The target was subunit IIA of a PTS sugar transporter from Pseudomonadota. The site combined an exposed, largely nonpolar helical face with neighbouring loops and a polar patch of arginines and histidines.

The target sequence was: MNLISQILDPVRIRVDVAASARDGLFAAIGELCERDSGLAARKLVDALNQREKLGSTGLGMGIAIPHQRIKGLKEPLGAFLRTASPIPFDAPDGLPVSLFFVMLAPEQANETHLRLLAELAQMFSDKGFRDTLLSAPDSAAIAAAFQNWSLHAASERSSAV

The starting design, a 63-residue minibinder, was: MLTEEEKKELLKKAYKLMRELYKEYKKRGDGDIEIVKNVFEIFKSELKDFDIDLSYDELKKLQ

In silico complex, binder last:
Amino acid sequence: MNLISQILDPVRIRVDVAASARDGLFAAIGELCERDSGLAARKLVDALNQREKLGSTGLGMGIAIPHQRIKGLKEPLGAFLRTASPIPFDAPDGLPVSLFFVMLAPEQANETHLRLLAELAQMFSDKGFRDTLLSAPDSAAIAAAFQNWSLHAASERSSAV
Amino acid sequence: MLTEEEKKELLKKAYKLMRELYKEYKKRGDGDIEIVKNVFEIFKSELKDFDIDLSYDELKKLQ
């Protein structure tokens, strides 16, 4: 099981989210992550806004990875949201964003935090994976896509059997 | 607060992870270098919180 799927519970996956701007998206993130984080939604939203002030967490190609280390968080926590329509997010390529992987981390996270970011980057630099997330019919399909993803497993795992 | 040795270890691991990303980008060859460059900027921002400078020029030389 890859690192990202270990922090992404399917109950924190949403598709066709009706947010039209960053504020609405971050509010949806706060609501989605509040129970499992044990922290108030407003605290999560404030932390993400503070990180975004340092520079957009957009990666380009319609993708963003909002992330922040949060005081009081016990375990890394992932969430995934696909908006109904792409929204402005100040991405470096100037394109609006519809795919959001949220990564909340304990305040003391260092190497593990970088490893998770690196795995997300590997996933999202895979065009086939991006296309799968864009066309997925529901959150279960999104969950399966993350759970089954590996760097080269689709072709190499088939060869090794 | 990270010690100087811990900062050095974290920097080495960040370069290793970025090299692995760049290597995989080359294997796929589908024009996603901008995603890898933008991830590098995120790593640089994350390490800046610890006064660690992640250098793109150093990353390129080590490839």

All structures and outcomes described here were computed, and none was measured. Two binder helices lay across the site. The first followed the target helix from N110 to Q122, while the second ran from target L59 and M61 to the polar patch of R51, H67, R69 and H113. Each round applied substitutions to the running best, initially the starting design, and was judged against it.

Round 1 introduced L10R+I35Y+E46Q. Binder L10 had rested on target N110, E111 and L114, and I35 on target M61 and S125. Binder E46 had formed salt bridges with target R51 and R69 and hydrogen bonds with H67 and H113. The predicted effect was strongly negative. The variant could not be placed reliably, so its contacts were unknown. Removing the negative charge facing the arginines was a plausible cause, though either companion could have contributed.

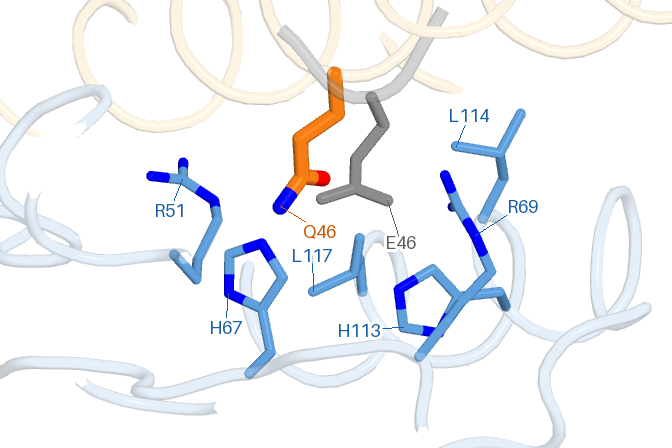
E46Q, with the variant laid onto the earlier pose near target R51, H67 and R69, showing the old side chain in gray, the new in orange and target residues in blue. These views use one predicted model apiece and draw its polar contacts as dashes; the text counts only contacts that most of the models share.

Round 2 tested K13V+I35L+E46R. Binder K13 had paired with target E111, I35 had touched target M61 and S125, and E46 had engaged the polar patch. Predicted binding was reduced. V13 touched target E111 without a salt bridge, L35 lost target M61, and R46 brought a positive charge close to target R69. Repulsion in place of attraction probably hurt, although all three positions had given something up.

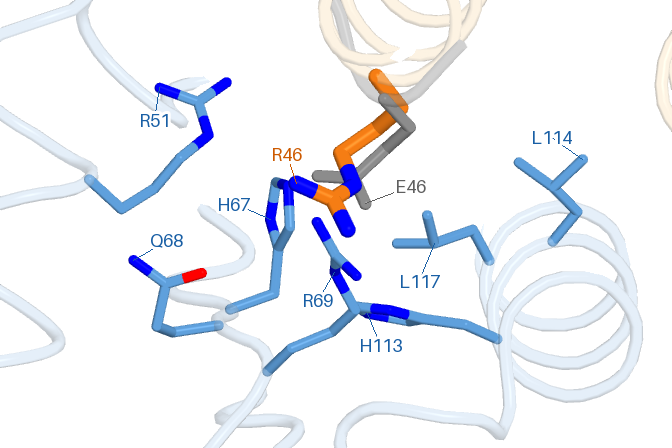
E46R beside target R51, H67, R69 and H113.

Round 3 combined I35F+F50L. Binder I35 had met target M61 and S125, while F50 had lain against target R69 and N110. The pair was predicted to boost binding and became the running best. L50 kept the same partners, whereas F35 now reached target L59, A121 and F124 as well. Binder E20 and E24 also gained contacts with target Q122. The larger ring probably filled the nonpolar space between the target's loop and helix, though neither substitution was tested alone.

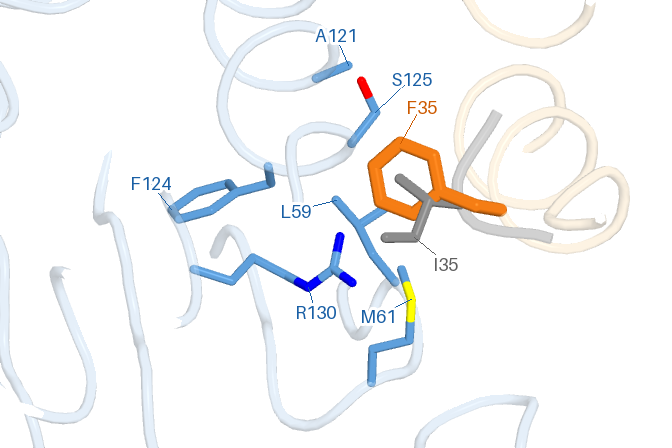
I35F among target L59, M61, A121, F124 and S125.

In round 4, the substitutions were L2M+F43Y. Binder L2 had only grazed target N110, while F43 had sat on target L114, L117 and A118. The predicted effect was negative. M2 remained peripheral, and Y43 made hydrogen bonds to the backbone of target L114 and A118. A hydroxyl loses its bonds to water when buried, and helical backbone groups already have partners, so the new bonds may not have repaid that cost.

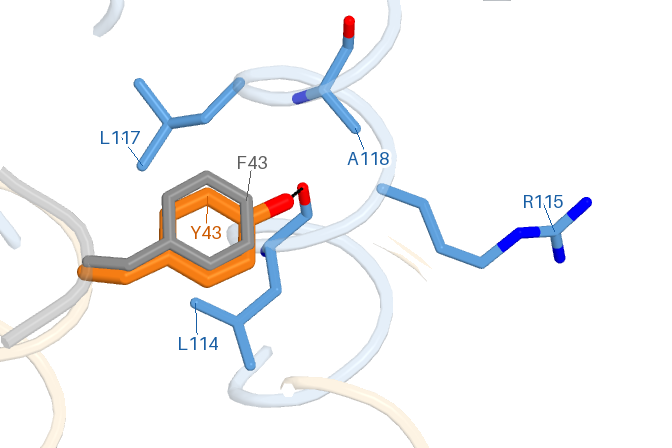
F43Y against target L114, L117 and A118.

Round 5 brought L2M+F35M+N38F. Binder L2 had brushed target N110, and F35 had occupied the space around target M61 and F124. Binder N38 had touched target L59 and P92, with a hydrogen bond to the L59 backbone. The set was predicted to diminish binding. M2 had no lasting contact, M35 retained only target S125, and F38 only target L59. The salt bridge from binder E46 to target R51 also disappeared. Losing the broad packing of the ring at position 35 seemed the likeliest explanation.

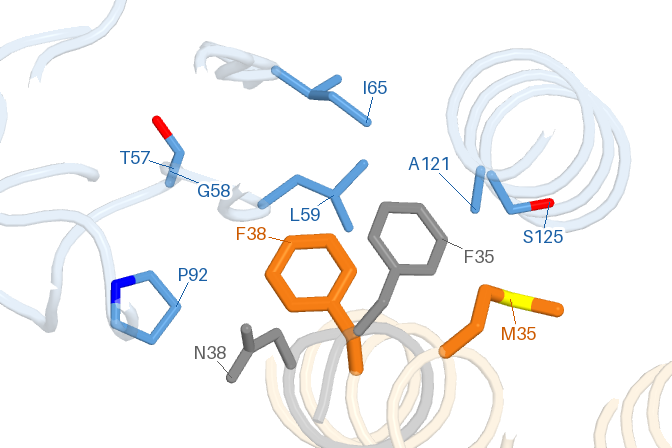
F35M+N38F near target L59, I65, P92, A121 and S125.

Round 6 tried L2E+E24P+V39A. Binder L2 had been at the fringe by target N110, and V39 had rested on target A121. Binder E24 had touched target Q122 and L151 and hydrogen-bonded to S155. Predicted binding was sharply reduced. E2 gained a hydrogen bond to target N110, but P24 and A39 made only faint contact, and binder F35 lost target A121. Proline lacks the backbone hydrogen that a helix needs and may have distorted the first helix, while alanine may have left a gap.

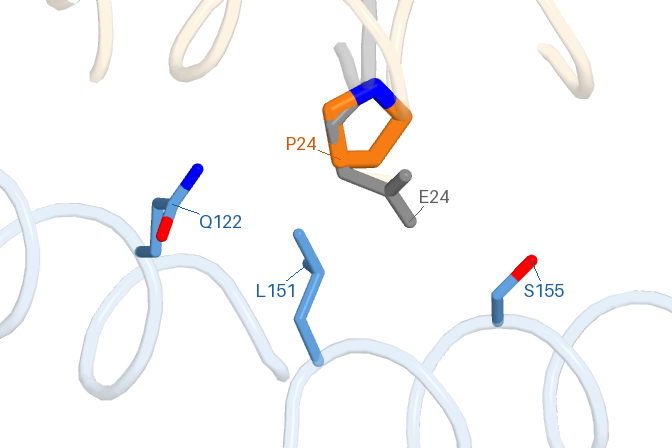
E24P near target Q122, L151 and S155.

Round 7 made E20T+V39W+I42W. The backbone of binder E20 had bonded to target Q122, V39 had touched target A121, and I42 had nestled among target T57, L59, I65 and H67. The predicted effect was severely negative, and no dependable binding arrangement emerged. Two tryptophans on adjacent helical turns were probably too bulky for a surface that valine and isoleucine already reached.

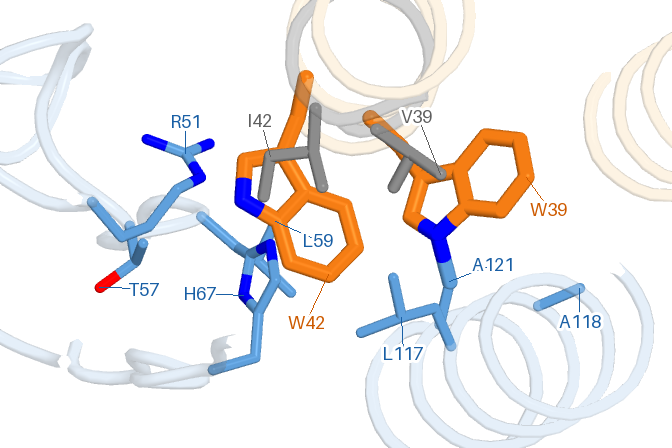
V39W+I42W with target T57, L59, H67, L117 and A121.

Round 8 introduced K8E+K13L+E46D. Binder K8 had no persistent target partner, K13 had formed a salt bridge with target E111, and E46 had spanned target R51, H67, R69 and H113. Predicted binding was improved, and this variant became the running best. E8 stayed clear of the target, while L13 lay against target E111, L114 and R115. The shorter D46 kept its bonds to target R51 and H67 but relinquished R69 and H113. Binder L47 and D49 picked up target L114 and L54, respectively, although L10 lost target L114. Wider nonpolar coverage, with an acid still in the polar patch, may have explained the gain, but no single substitution could be credited.

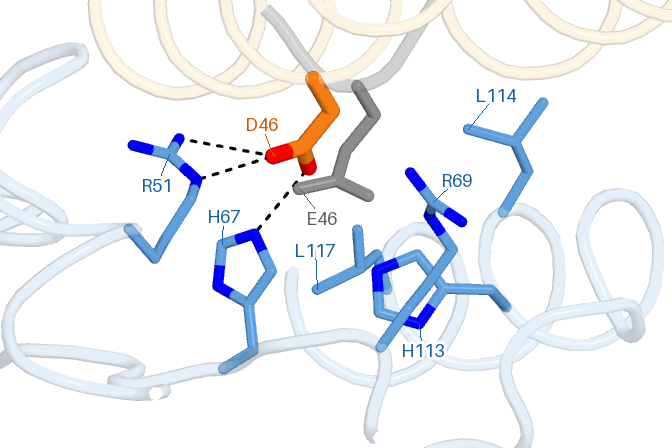
E46D beside target R51, H67, R69 and H113.

Round 9 examined L21I+D30S+N38A. Binder L21 had touched target A121 and Q122, D30 had lacked a regular partner, and N38 had bonded to the target L59 backbone. Predicted binding was essentially unchanged, so the running best was kept. I21 added target A118, S30 stayed off the interface, and A38 touched target L59 without the hydrogen bond. That bond appeared dispensable, unless a gain at position 21 masked its loss.

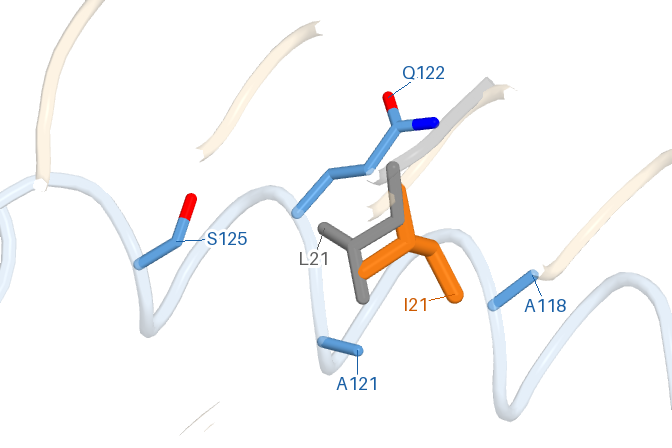
L21I facing target A118, A121 and Q122.

Round 10 paired E24N+R28N. Binder E24 had by now only skimmed target Q122, while R28 had hydrogen-bonded to target S125. The predicted effect was neutral, and the pair was not retained. N24 bonded to target Q122, N28 reached target S155 and S158, and binder D30 formed a salt bridge with target R130. At this edge, one set of polar contacts seemed about as good as another.

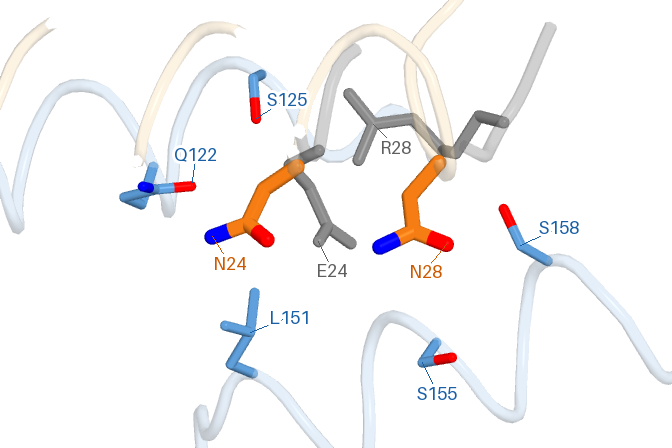
E24N+R28N near target Q122, S125, L151, S155 and S158.

Round 11 tested D30S+E34Q, at a loop position and a second-helix position that had both lacked sustained target contact. Predicted binding stayed about the same, as did the running best. Neither new side chain engaged the target, which suggested that these two negative charges mattered little.

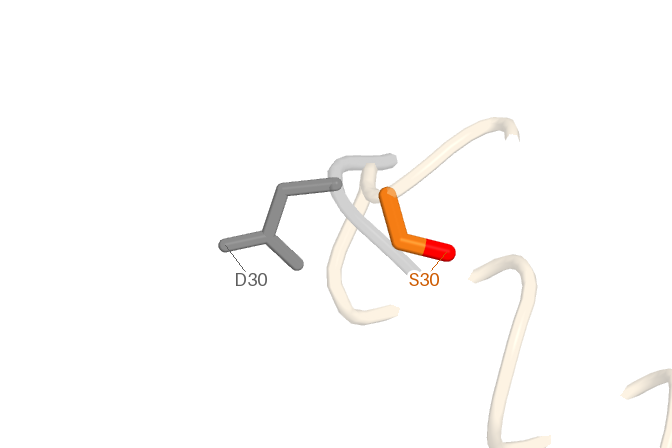
D30S, with no target residue close enough to be drawn.

Round 12 applied L13F+N38A+K48N. Binder L13 had covered target E111, L114 and R115, N38 had touched target L59 and P92, and K48 had no consistent partner. The combination was predicted to diminish binding. F13 kept the leucine's partners, A38 retained only target L59, and N48 remained unengaged. Binder L47 lost target L114 as L10 regained it. Since N38A had been tolerated in round 9, suspicion fell on the bulkier ring or on asparagine's poor helix-forming tendency, but the contacts did not settle the matter.

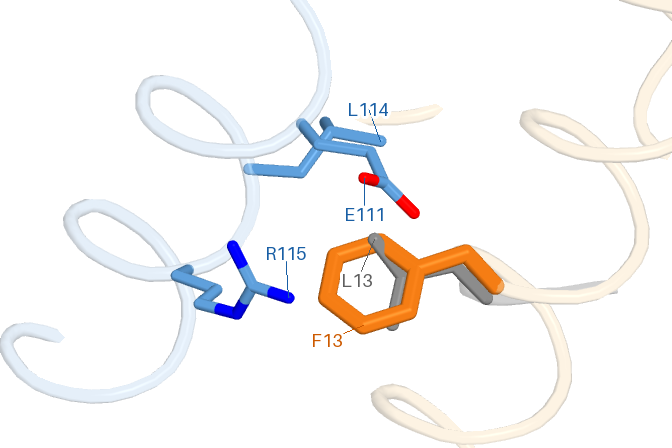
L13F against target E111, L114 and R115.

Round 13 made G31S+E34Q. Neither binder G31, in the loop, nor E34 had held any lasting contact with the target. The predicted effect was negligible, and the variant was set aside. The replacements also stayed off the interface, and the loop apparently tolerated losing its glycine.

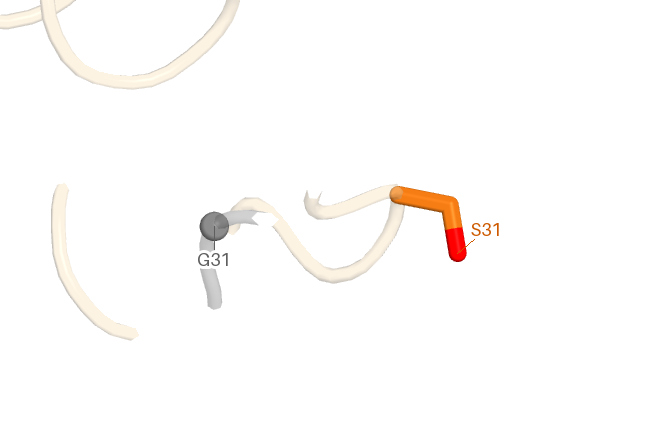
G31S, with the old binder laid onto the new pose and no target residue close enough to be drawn.

Round 14 combined L10I+S45D. Binder L10 had rested on target N110 and E111, and S45 had bonded to the target L54 backbone. Predicted binding showed no clear change, leaving the running best in place. I10 kept only target N110, and D45 touched target L54 without the hydrogen bond. The lost contacts probably contributed little.

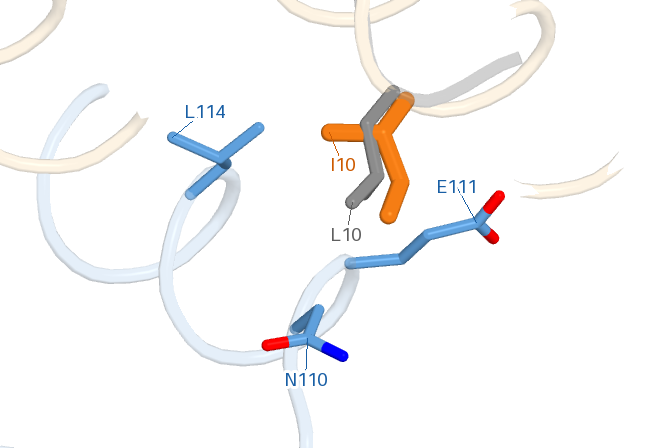
L10I near target N110, E111 and L114.

Round 15 tried L21I+N38A+F43I. Binder L21 had met target A121 and Q122, N38 target L59 and P92, and F43 target L114, L117 and A118. The set was predicted to leave binding much as it was and was not carried forward. I21 touched target A118 and Q122, A38 kept target L59, and I43 made only slight contact with target L114, which binder L10 regained. Neighbouring side chains may have compensated for the missing ring. Together with round 4, this suggested that position 43 tolerated a smaller nonpolar residue better than an added hydroxyl.

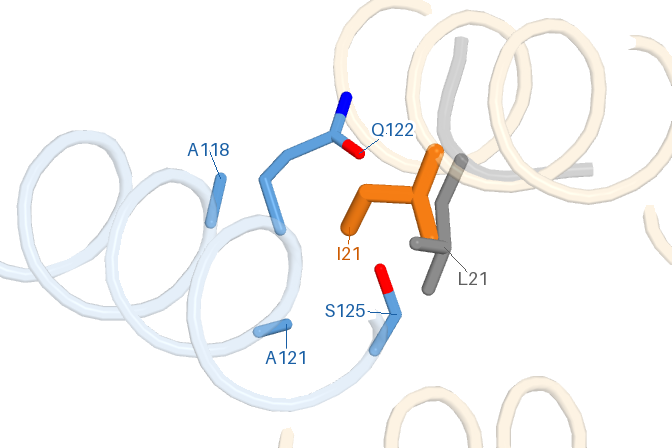
L21I beside target A118, A121, Q122 and S125.

Round 16 reversed two charges with E24K+R28E. Binder E24 had scarcely reached target Q122, and R28 had bonded to target S125. The predicted effect was neutral, so the running best stood. E28 had no stable target contact, but K24 took over hydrogen bonding to target S125, which may have offset the loss.

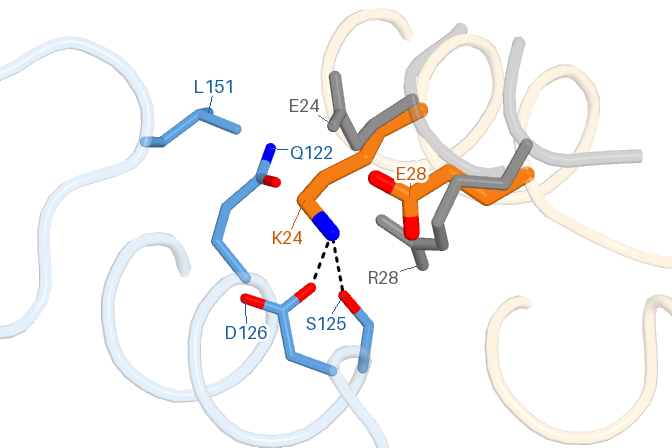
E24K+R28E near target Q122, S125, D126 and L151.

The best design overall was that of round 8, carrying K8E+K13L+I35F+E46D+F50L. Its interface was modelled with confidence, and its predicted binding was greatly improved over the start.

Its sequence was: MLTEEEKEELLKLAYKLMRELYKEYKKRGDGDIEFVKNVFEIFKSDLKDLDIDLSYDELKKLQ

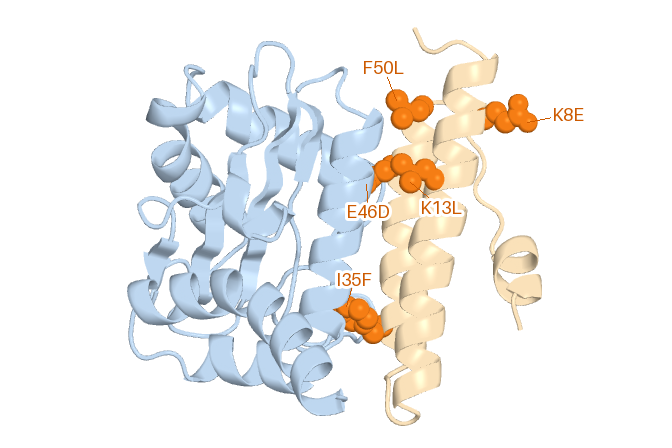
The final complex, with the target in pale blue, the binder in pale orange and side chains differing from the start as orange spheres.

The predictions favored a well-fitted nonpolar interface beside an acidic anchor. They favored phenylalanine at binder position 35, among target L59, M61, A121 and F124, and leucine at 13, joining L17 and a nonpolar residue at 43 over the target helix around L114. Binder position 46 appeared to need an acid facing target R51 and H67, with D49 pairing with target R69. Medium-sized aliphatic residues suited binder positions 21, 39 and 42, whereas positions 24, 28, 30, 31, 34, 38 and 45 allowed some variety.

Although the substitutions were always tested in groups, the predictions argued against a neutral or positive residue at binder position 46, tyrosine at 43, tryptophans at 39 and 42, and proline within the first helix. Added hydrogen bonds did not by themselves improve predicted binding, and the favored designs were those that extended nonpolar packing while keeping a negative charge at the target's arginines.